# Reading the interface of a minibinder for the phospholipase A2 receptor

The target is the C-type lectin domain of the secretory phospholipase A2 receptor from Pongo abelii: YQDAEYLFHTFASEWLNFEFVCSWLHSDLLTIHSAHEQEFIHSKIKALSKYGASWWIGLQEERANDEFRWRDGTPVIYQNWDTGRERPVNNQSQRCGFISSITGLWGSEECSVSMPSICK

The starting design is a minibinder of 69 residues: GDDDNDDPNEVLSITELVIRVNGPEKPGEGVPRTVRTTIAEFNKLPPEKGRGIKKAIRASQRAVRAAAQ

A model of the two together, with the target as the first chain:
């Protein structure tokens, strides 16, 4: 985390497009593994809030009704889900995770929605 | 597909903000970095990946044009 470069894309596109962009840039969509990393990311997107209120990160359901996983394959141990936006629950389509620039909490949304994104 | 007639020498570019935890940049400030490539380089990728990246780059270009108006 302290040695990582974070790549912030301030334009909106679909989650999968950014998965491919991050891979092309030899990185991955963002993973967050500690409160310190969470606070760092939140502070940066708060300052960039004019570009979007929700930012795609590397969380994806493997399939509908499955648990969320980091796209780099690491387990989701540290969590910061927004309980006020309802935790990810059973749904009929595969969903992707985002972080709010306003609250710093994580939410889920249909992966085809356009948002800015973060690679690491 | 959508990009089959693209000029293989056309240059595509994306600008991203690079931020490091211990970098010198102020909060909310990143170092802009422009990555350039050509359509020919994307033709070497699996078609789905190439299309996804092209869509993102073109969305970036539309956002830049919209901000300039």
């Amino acid at each position: 985390y302290q040695d990582a470069e974070y790549l912030f894309h301030t334009f909106a596109s679909e989650w999968l497009n950014f998965e491919f962009v991050c891979s092309w840039l030899h990185s991955d969509l963002l993973t967050i593994h500690s409160a310190h990393e969470q606070e760092f990311i939140h502070s940066k997107i708060k300052a960039l809030s004019k570009y979007g209120a929700s930012w795609w990160i590397g969380l994806q359901e493997e399939r509908a009704n499955d648990e969320f996983r980091w796209r780099d394959g690491t387990p989701v141990i540290y969590q910061n889900w927004d309980t006020g936006r309802e935790r990810p629950v059973n749904n009929q389509s595969q969903r992707c995770g985002f972080i709010s620039s306003i609250t710093g909490l994580w939410g889920s949304e249909e992966c085809s929605v356009s948002m800015p994104s973060i690679c690491k | 597909g959508d990009d089959d007639n693209d000029d293989p020498n056309e240059v595509l570019s994306i600008t991203e903000l690079v931020i490091r935890v211990n970098g010198p940049e102020k909060p909310g400030e990143g170092v802009p970095r422009t990555v350039r490539t050509t359509i020919a380089e994307f033709n070497k990728l699996p078609p789905e990946k190439g299309r996804g990246i092209k869509k993102a780059i073109r969305a970036s270009q539309r956002a830049v044009r919209a901000a300039a108006q």

The binder's first strand pairs with a target strand running from Y6 to H9, and the loop after it reaches target Y1, Q2 and F40. The binder's second strand and helices meet a target helix bearing F20, V21, W24 and L25.

All structures and binding effects here are computed, and would take experiments to confirm. Each candidate is made from the current lead, initially the starting design, and its substitutions carry forward only if it ranks higher.

## The loop and the edges of the site

Binder V21 lies in the loop, against target Y1, Q2 and F40. What is the expected effect of V21P on binding?

Prediction: Little or none. Proline keeps those neighbors and adds target Y6. Binder N22 gains a hydrogen bond to the backbone of target Q2, while binder R20 loses its salt bridge to target E5. The changes may offset each other.

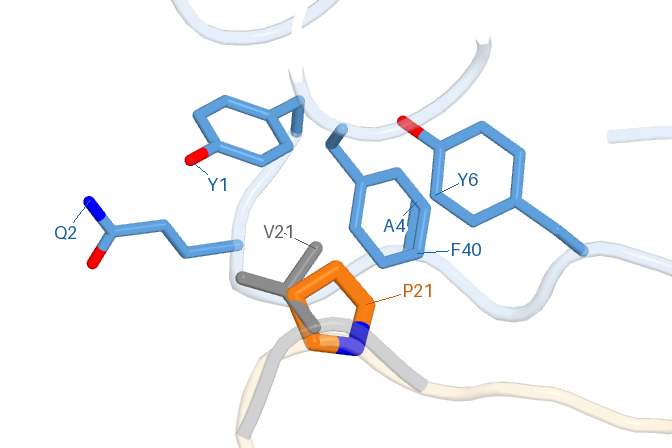
V21P is shown with the old side chain in gray, the new one in orange, and target Y1, Q2, A4, Y6 and F40 in blue. Dashes in these pictures mark polar contacts in a single prediction; a bond that most other predictions lack is treated as absent in the text.

Binder V35, on the second strand, rests on target W24 and L25, while A56, in the second helix, grazes target F11, S13, N17 and V21. Would V35A with A56G tighten or loosen the grip?

Prediction: Loosen it greatly, leaving no reliable model of the complex. Alanine may uncover a hydrophobic patch and glycine may destabilize the helix, but their effects cannot be separated.

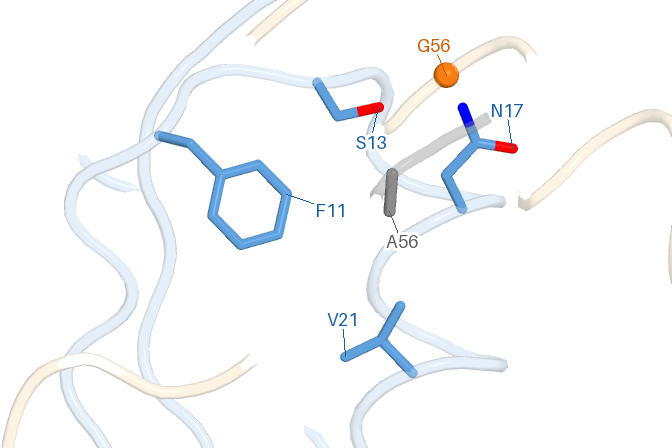
A56G is shown with target F11, S13, N17 and V21.

Binder R20, in the loop, lies against target E5 and forms a salt bridge with it. Does R20I gain or lose affinity?

Prediction: It loses much of its affinity, and its placement becomes uncertain. The salt bridge alone is an unlikely explanation, since V21P loses it without harm. A branched hydrophobic residue may suit this loop poorly.

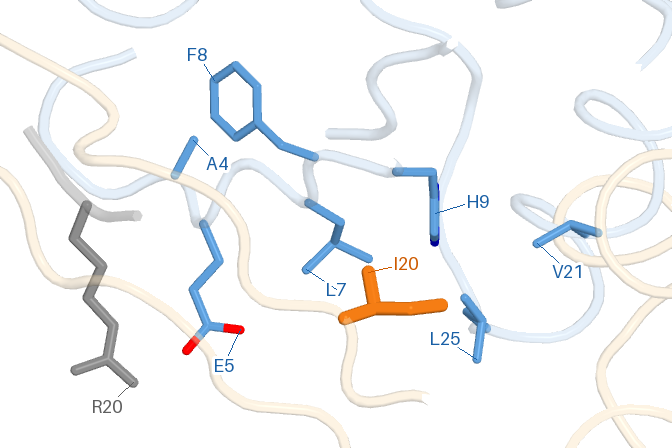
R20I is laid onto the lead's pose, with target residues including E5 and L7.

Binder N22, in the loop, brushes target Q2, and F42, in the first helix, contacts target W24. What is the effect of N22R with F42L?

Prediction: Negative, and strongly so. No dependable bound structure emerges. The substitutions alter different parts of the interface, and this candidate alone cannot show which is responsible.

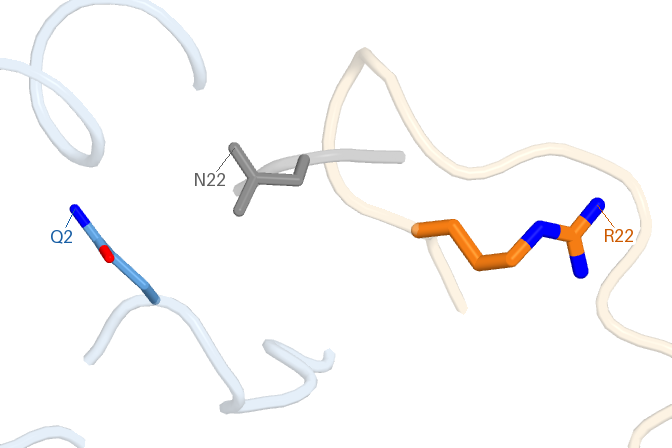
N22R is overlaid on the lead's pose beside target Q2.

## The paired strand and the facing helix

Binder I19, on the first strand, makes a backbone hydrogen bond with target Y6 and nestles among target F8, F40 and K44. Does I19K give a stronger binder, a weaker binder or no change?

Prediction: A much weaker binder, with no trustworthy pose. Lysine would bring a positive charge into an aromatic patch beside another lysine, which probably costs both packing and electrostatic fit.

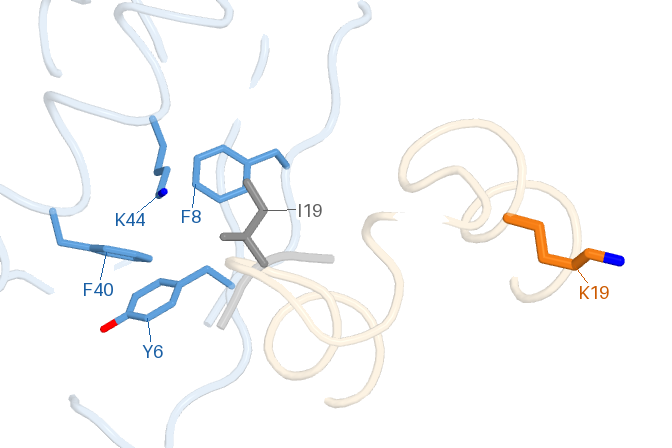
I19K is placed on the lead's pose among target Y6, F8, F40 and K44.

In the binder's second helix, I53 sits against target F20, V21 and W24, and A63 just reaches target F11. How are I53K and A63V together expected to affect binding?

Prediction: They diminish it sharply, and the complex cannot be modelled with confidence. Burying a charge against the hydrophobic target helix is a plausible cause, though valine, a poorer helix former than alanine, may contribute.

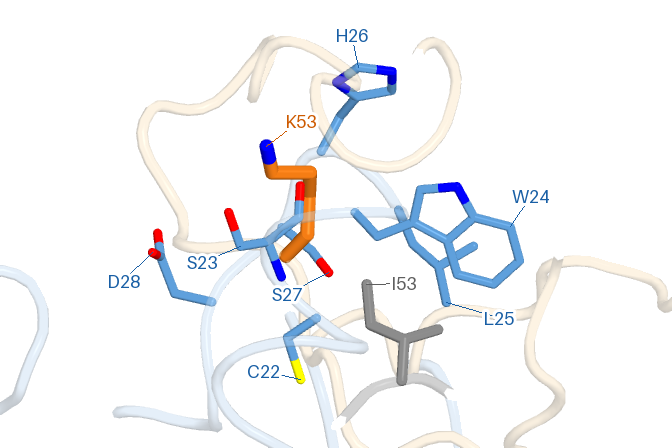
I53K is laid onto the lead's pose, with target residues including S23, W24 and L25.

Binder I19 offers its hydrocarbon side chain to target F8, F40 and K44. Would I19V tighten or loosen the grip?

Prediction: Neither, likely. Valine keeps the same neighbors and the backbone hydrogen bond to target Y6. Set beside I19K, this suggests that hydrophobic character matters more here than exact length.

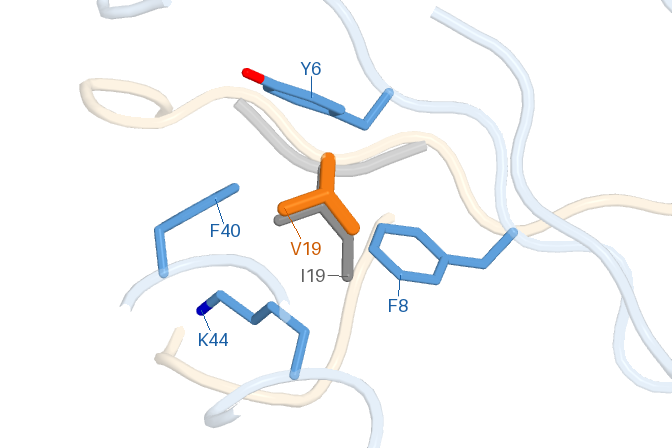
I19V is shown with target Y6, F8, F40 and K44.

Binder G52, in the second helix, makes glancing contact with target N17 and F20. Does G52N gain or lose affinity?

Prediction: It loses a great deal, and no clear binding mode remains. Glycine may allow the binder and target helices to approach more closely than an asparagine side chain permits.

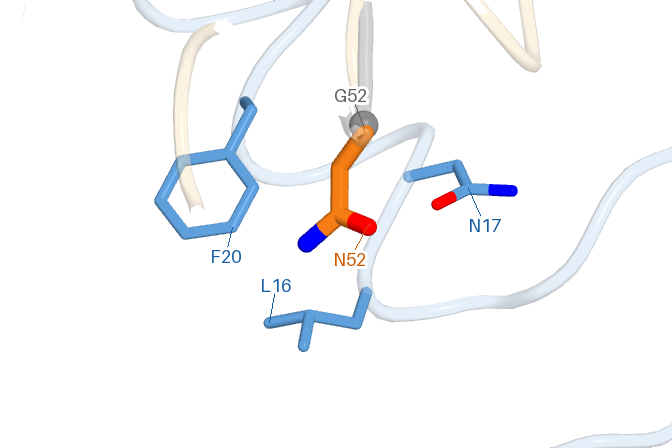
G52N is shown with target L16, N17 and F20.

## Around the target's N-terminus and W24

Binder N22 lightly touches target Q2 from the loop. What does N22H do to binding?

Prediction: Negative, by a wide margin, with no reliable pose. Both candidates that enlarge this residue fare poorly, so the small polar asparagine may support the loop's shape or fit. Its slight contact does not by itself explain the loss.

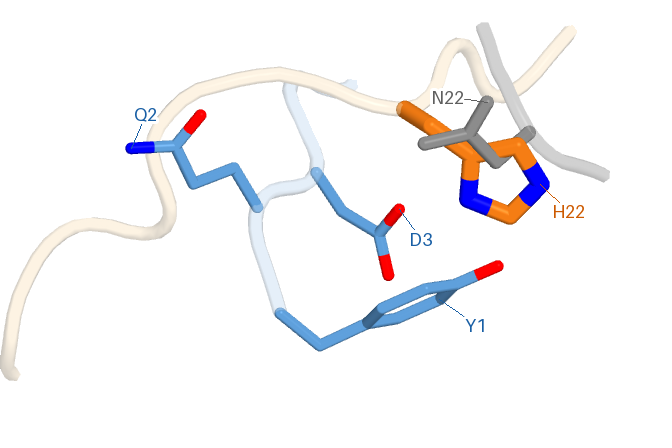
N22H is shown with target Y1, Q2 and D3.

Binder K26 is a loop residue with no lasting target contact, while R33, on the second strand, forms a salt bridge with target E5. Is K26Q with R33H stronger, weaker or unchanged as a binder?

Prediction: Much weaker, and its position on the target is unresolved. Histidine is shorter than arginine and mostly neutral, so it probably cannot keep the bridge. K26Q also removes a positive charge and may share the blame.

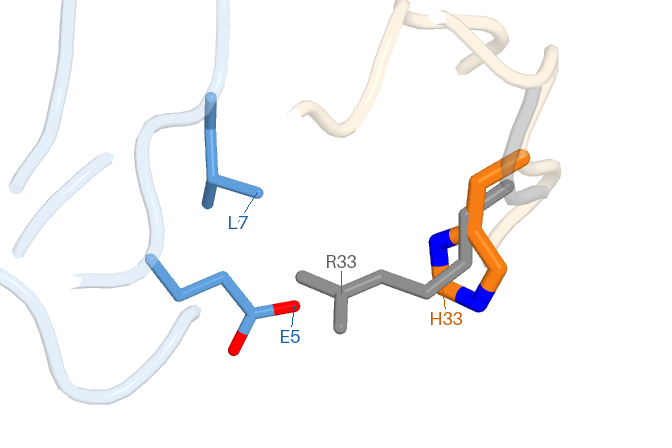
R33H is shown with target E5 and L7.

Binder F42, in the first helix, sets its ring against target W24. What is the expected effect of F42L alone?

Prediction: It greatly enhances binding, and this candidate becomes the current lead. Leucine has no consistent target contact in this model, and the bridge from binder R20 to target E5 disappears, so the contacts do not explain the gain. Perhaps the smaller residue lets its neighbors settle better around target W24. The result also points to N22R as the harmful half of the earlier pair.

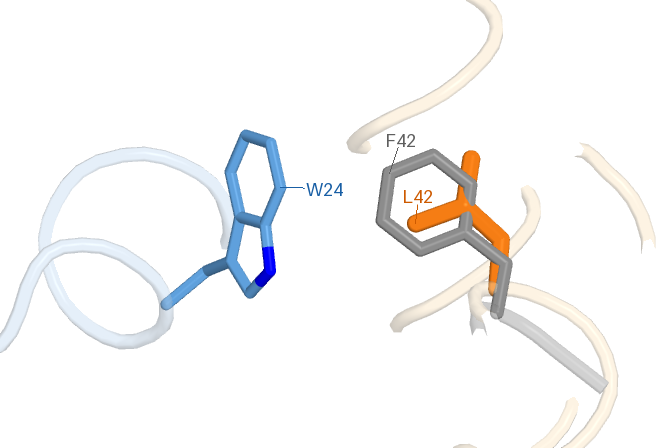
F42L is shown beside target W24.

## The loop and the second helix

In the lead carrying F42L, binder V21 contacts target Y1, Q2 and F40, while binder G30, also in a loop, has no regular target partner. Would V21P with G30P tighten or loosen the grip?

Prediction: Neither, likely. Binder P21 adds target Y6, and P30 still lacks a stable contact. Binder R20 regains its bridge to target E5, and the backbone of binder G28 forms a hydrogen bond with target K44. Extra contacts evidently do not guarantee a higher ranking.

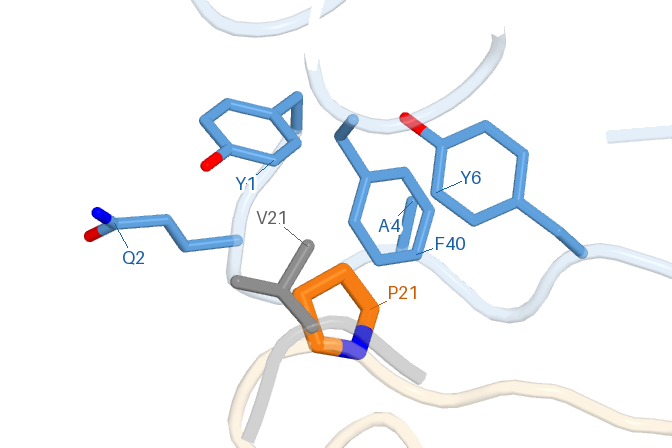
V21P is shown among target Y1, Q2, A4, Y6 and F40.

Binder V21 presents a short, branched side chain to target Y1, Q2 and F40. Does V21M gain or lose affinity?

Prediction: It loses heavily, and no convincing complex forms in the model. Valine and proline are both compact, so the long, flexible methionine may not fit this corner.

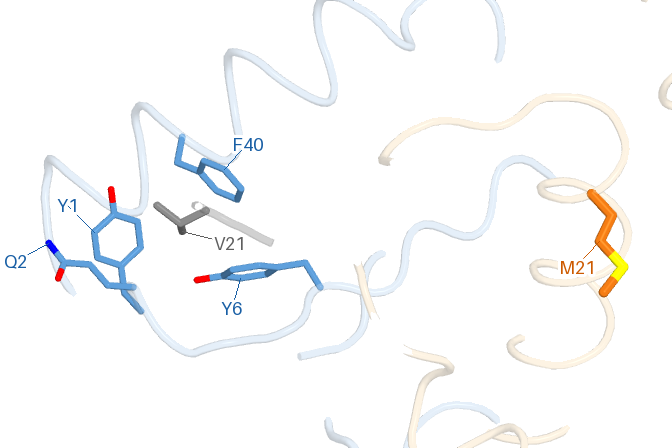
V21M is overlaid on the lead's pose with target Y1, Q2, Y6 and F40.

In the binder's second helix, K55 leans on target N17 and I57 on target W24. What is the effect of K55R with I57M?

Prediction: Negative, and markedly so, with the bound arrangement left in doubt. The substitutions preserve charge and hydrophobicity respectively, which suggests a problem of shape at one or both positions.

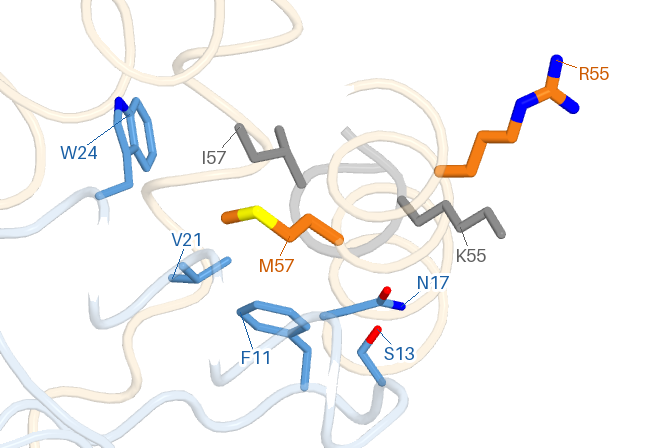
K55R and I57M are laid onto the lead's pose with target F11, S13, N17, V21 and W24.

Binder V21 meets target Y1, Q2 and F40, and binder I57 meets target W24. Does V21P with I57M make a stronger binder, a weaker binder or no change?

Prediction: A stronger binder, which becomes the current lead. Proline adds target Y6, and methionine stays on target W24. Binder I14 now reaches target V21, and binder R20 again bridges to target E5.

Earlier V21P candidates rank level with their leads, so methionine may help, alone or together with proline, but no candidate isolates it. Its acceptance here makes K55R the likelier problem in the preceding pair.

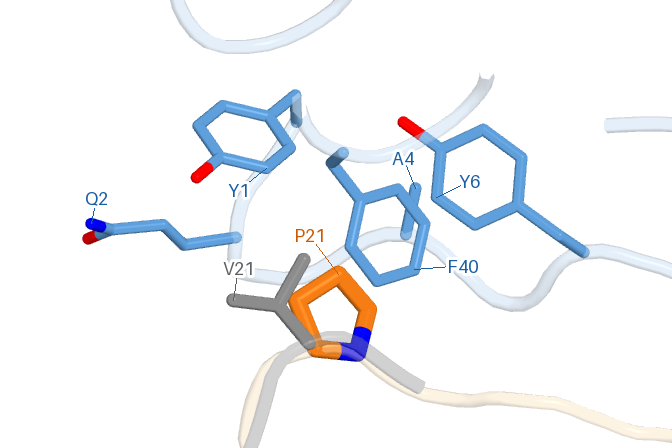
V21P is shown against target Y1, Q2, A4, Y6 and F40.

Binder S60, in the second helix, touches target F11. What is the expected effect of S60F?

Prediction: Essentially none, so the lead keeps serine. Phenylalanine also contacts target F11, but binder A59 loses that contact, and binder I14 loses target H9 and V21. The ring may displace about as much packing as it supplies.

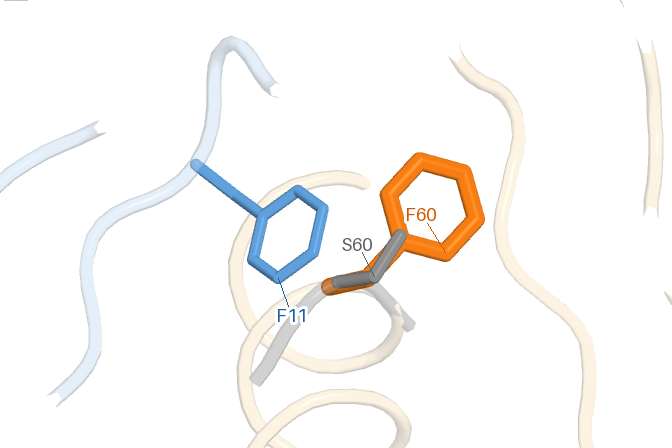
S60F is shown beside target F11.

## The whole interface

The best design carries V21P, F42L and I57M, and is predicted to bind far better than the start: GDDDNDDPNEVLSITELVIRPNGPEKPGEGVPRTVRTTIAELNKLPPEKGRGIKKAMRASQRAVRAAAQ

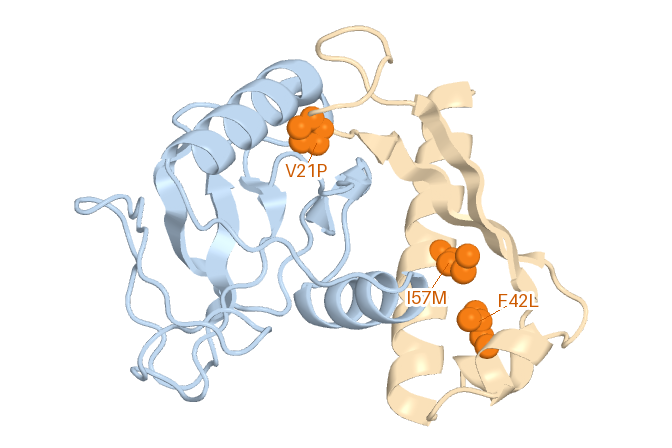
The final complex shows the target in pale blue and the binder in pale orange, with the substituted side chains as orange spheres.

The final interface is modelled with confidence. Along the target strand, the predictions favor backbone pairing of binder L17 and I19 with target F8 and Y6, supported by binder I14, E16 and V18. Binder position 19 needs a hydrophobic side chain, with isoleucine and valine about equal. In the binder's loop, they favor arginine at 20, compact proline or valine at 21, and asparagine at 22, which in the final model forms hydrogen bonds with target Q2 and D3.

On the target helix, the predictions favor a largely nonpolar surround for W24. Binder V35, T37, L42, K49, I53 and M57 all touch it in the final model, and leucine in place of phenylalanine at 42 is the clearest single gain. Glycine is preferred to asparagine at binder position 52, and a ring at 60 adds nothing evident.

The predictions disfavor lysine at binder position 19, isoleucine at 20, methionine at 21 and the bulkier residues tried at 22. V35A, I53K, R33H and K55R also call for caution, although each is tested only alongside another substitution.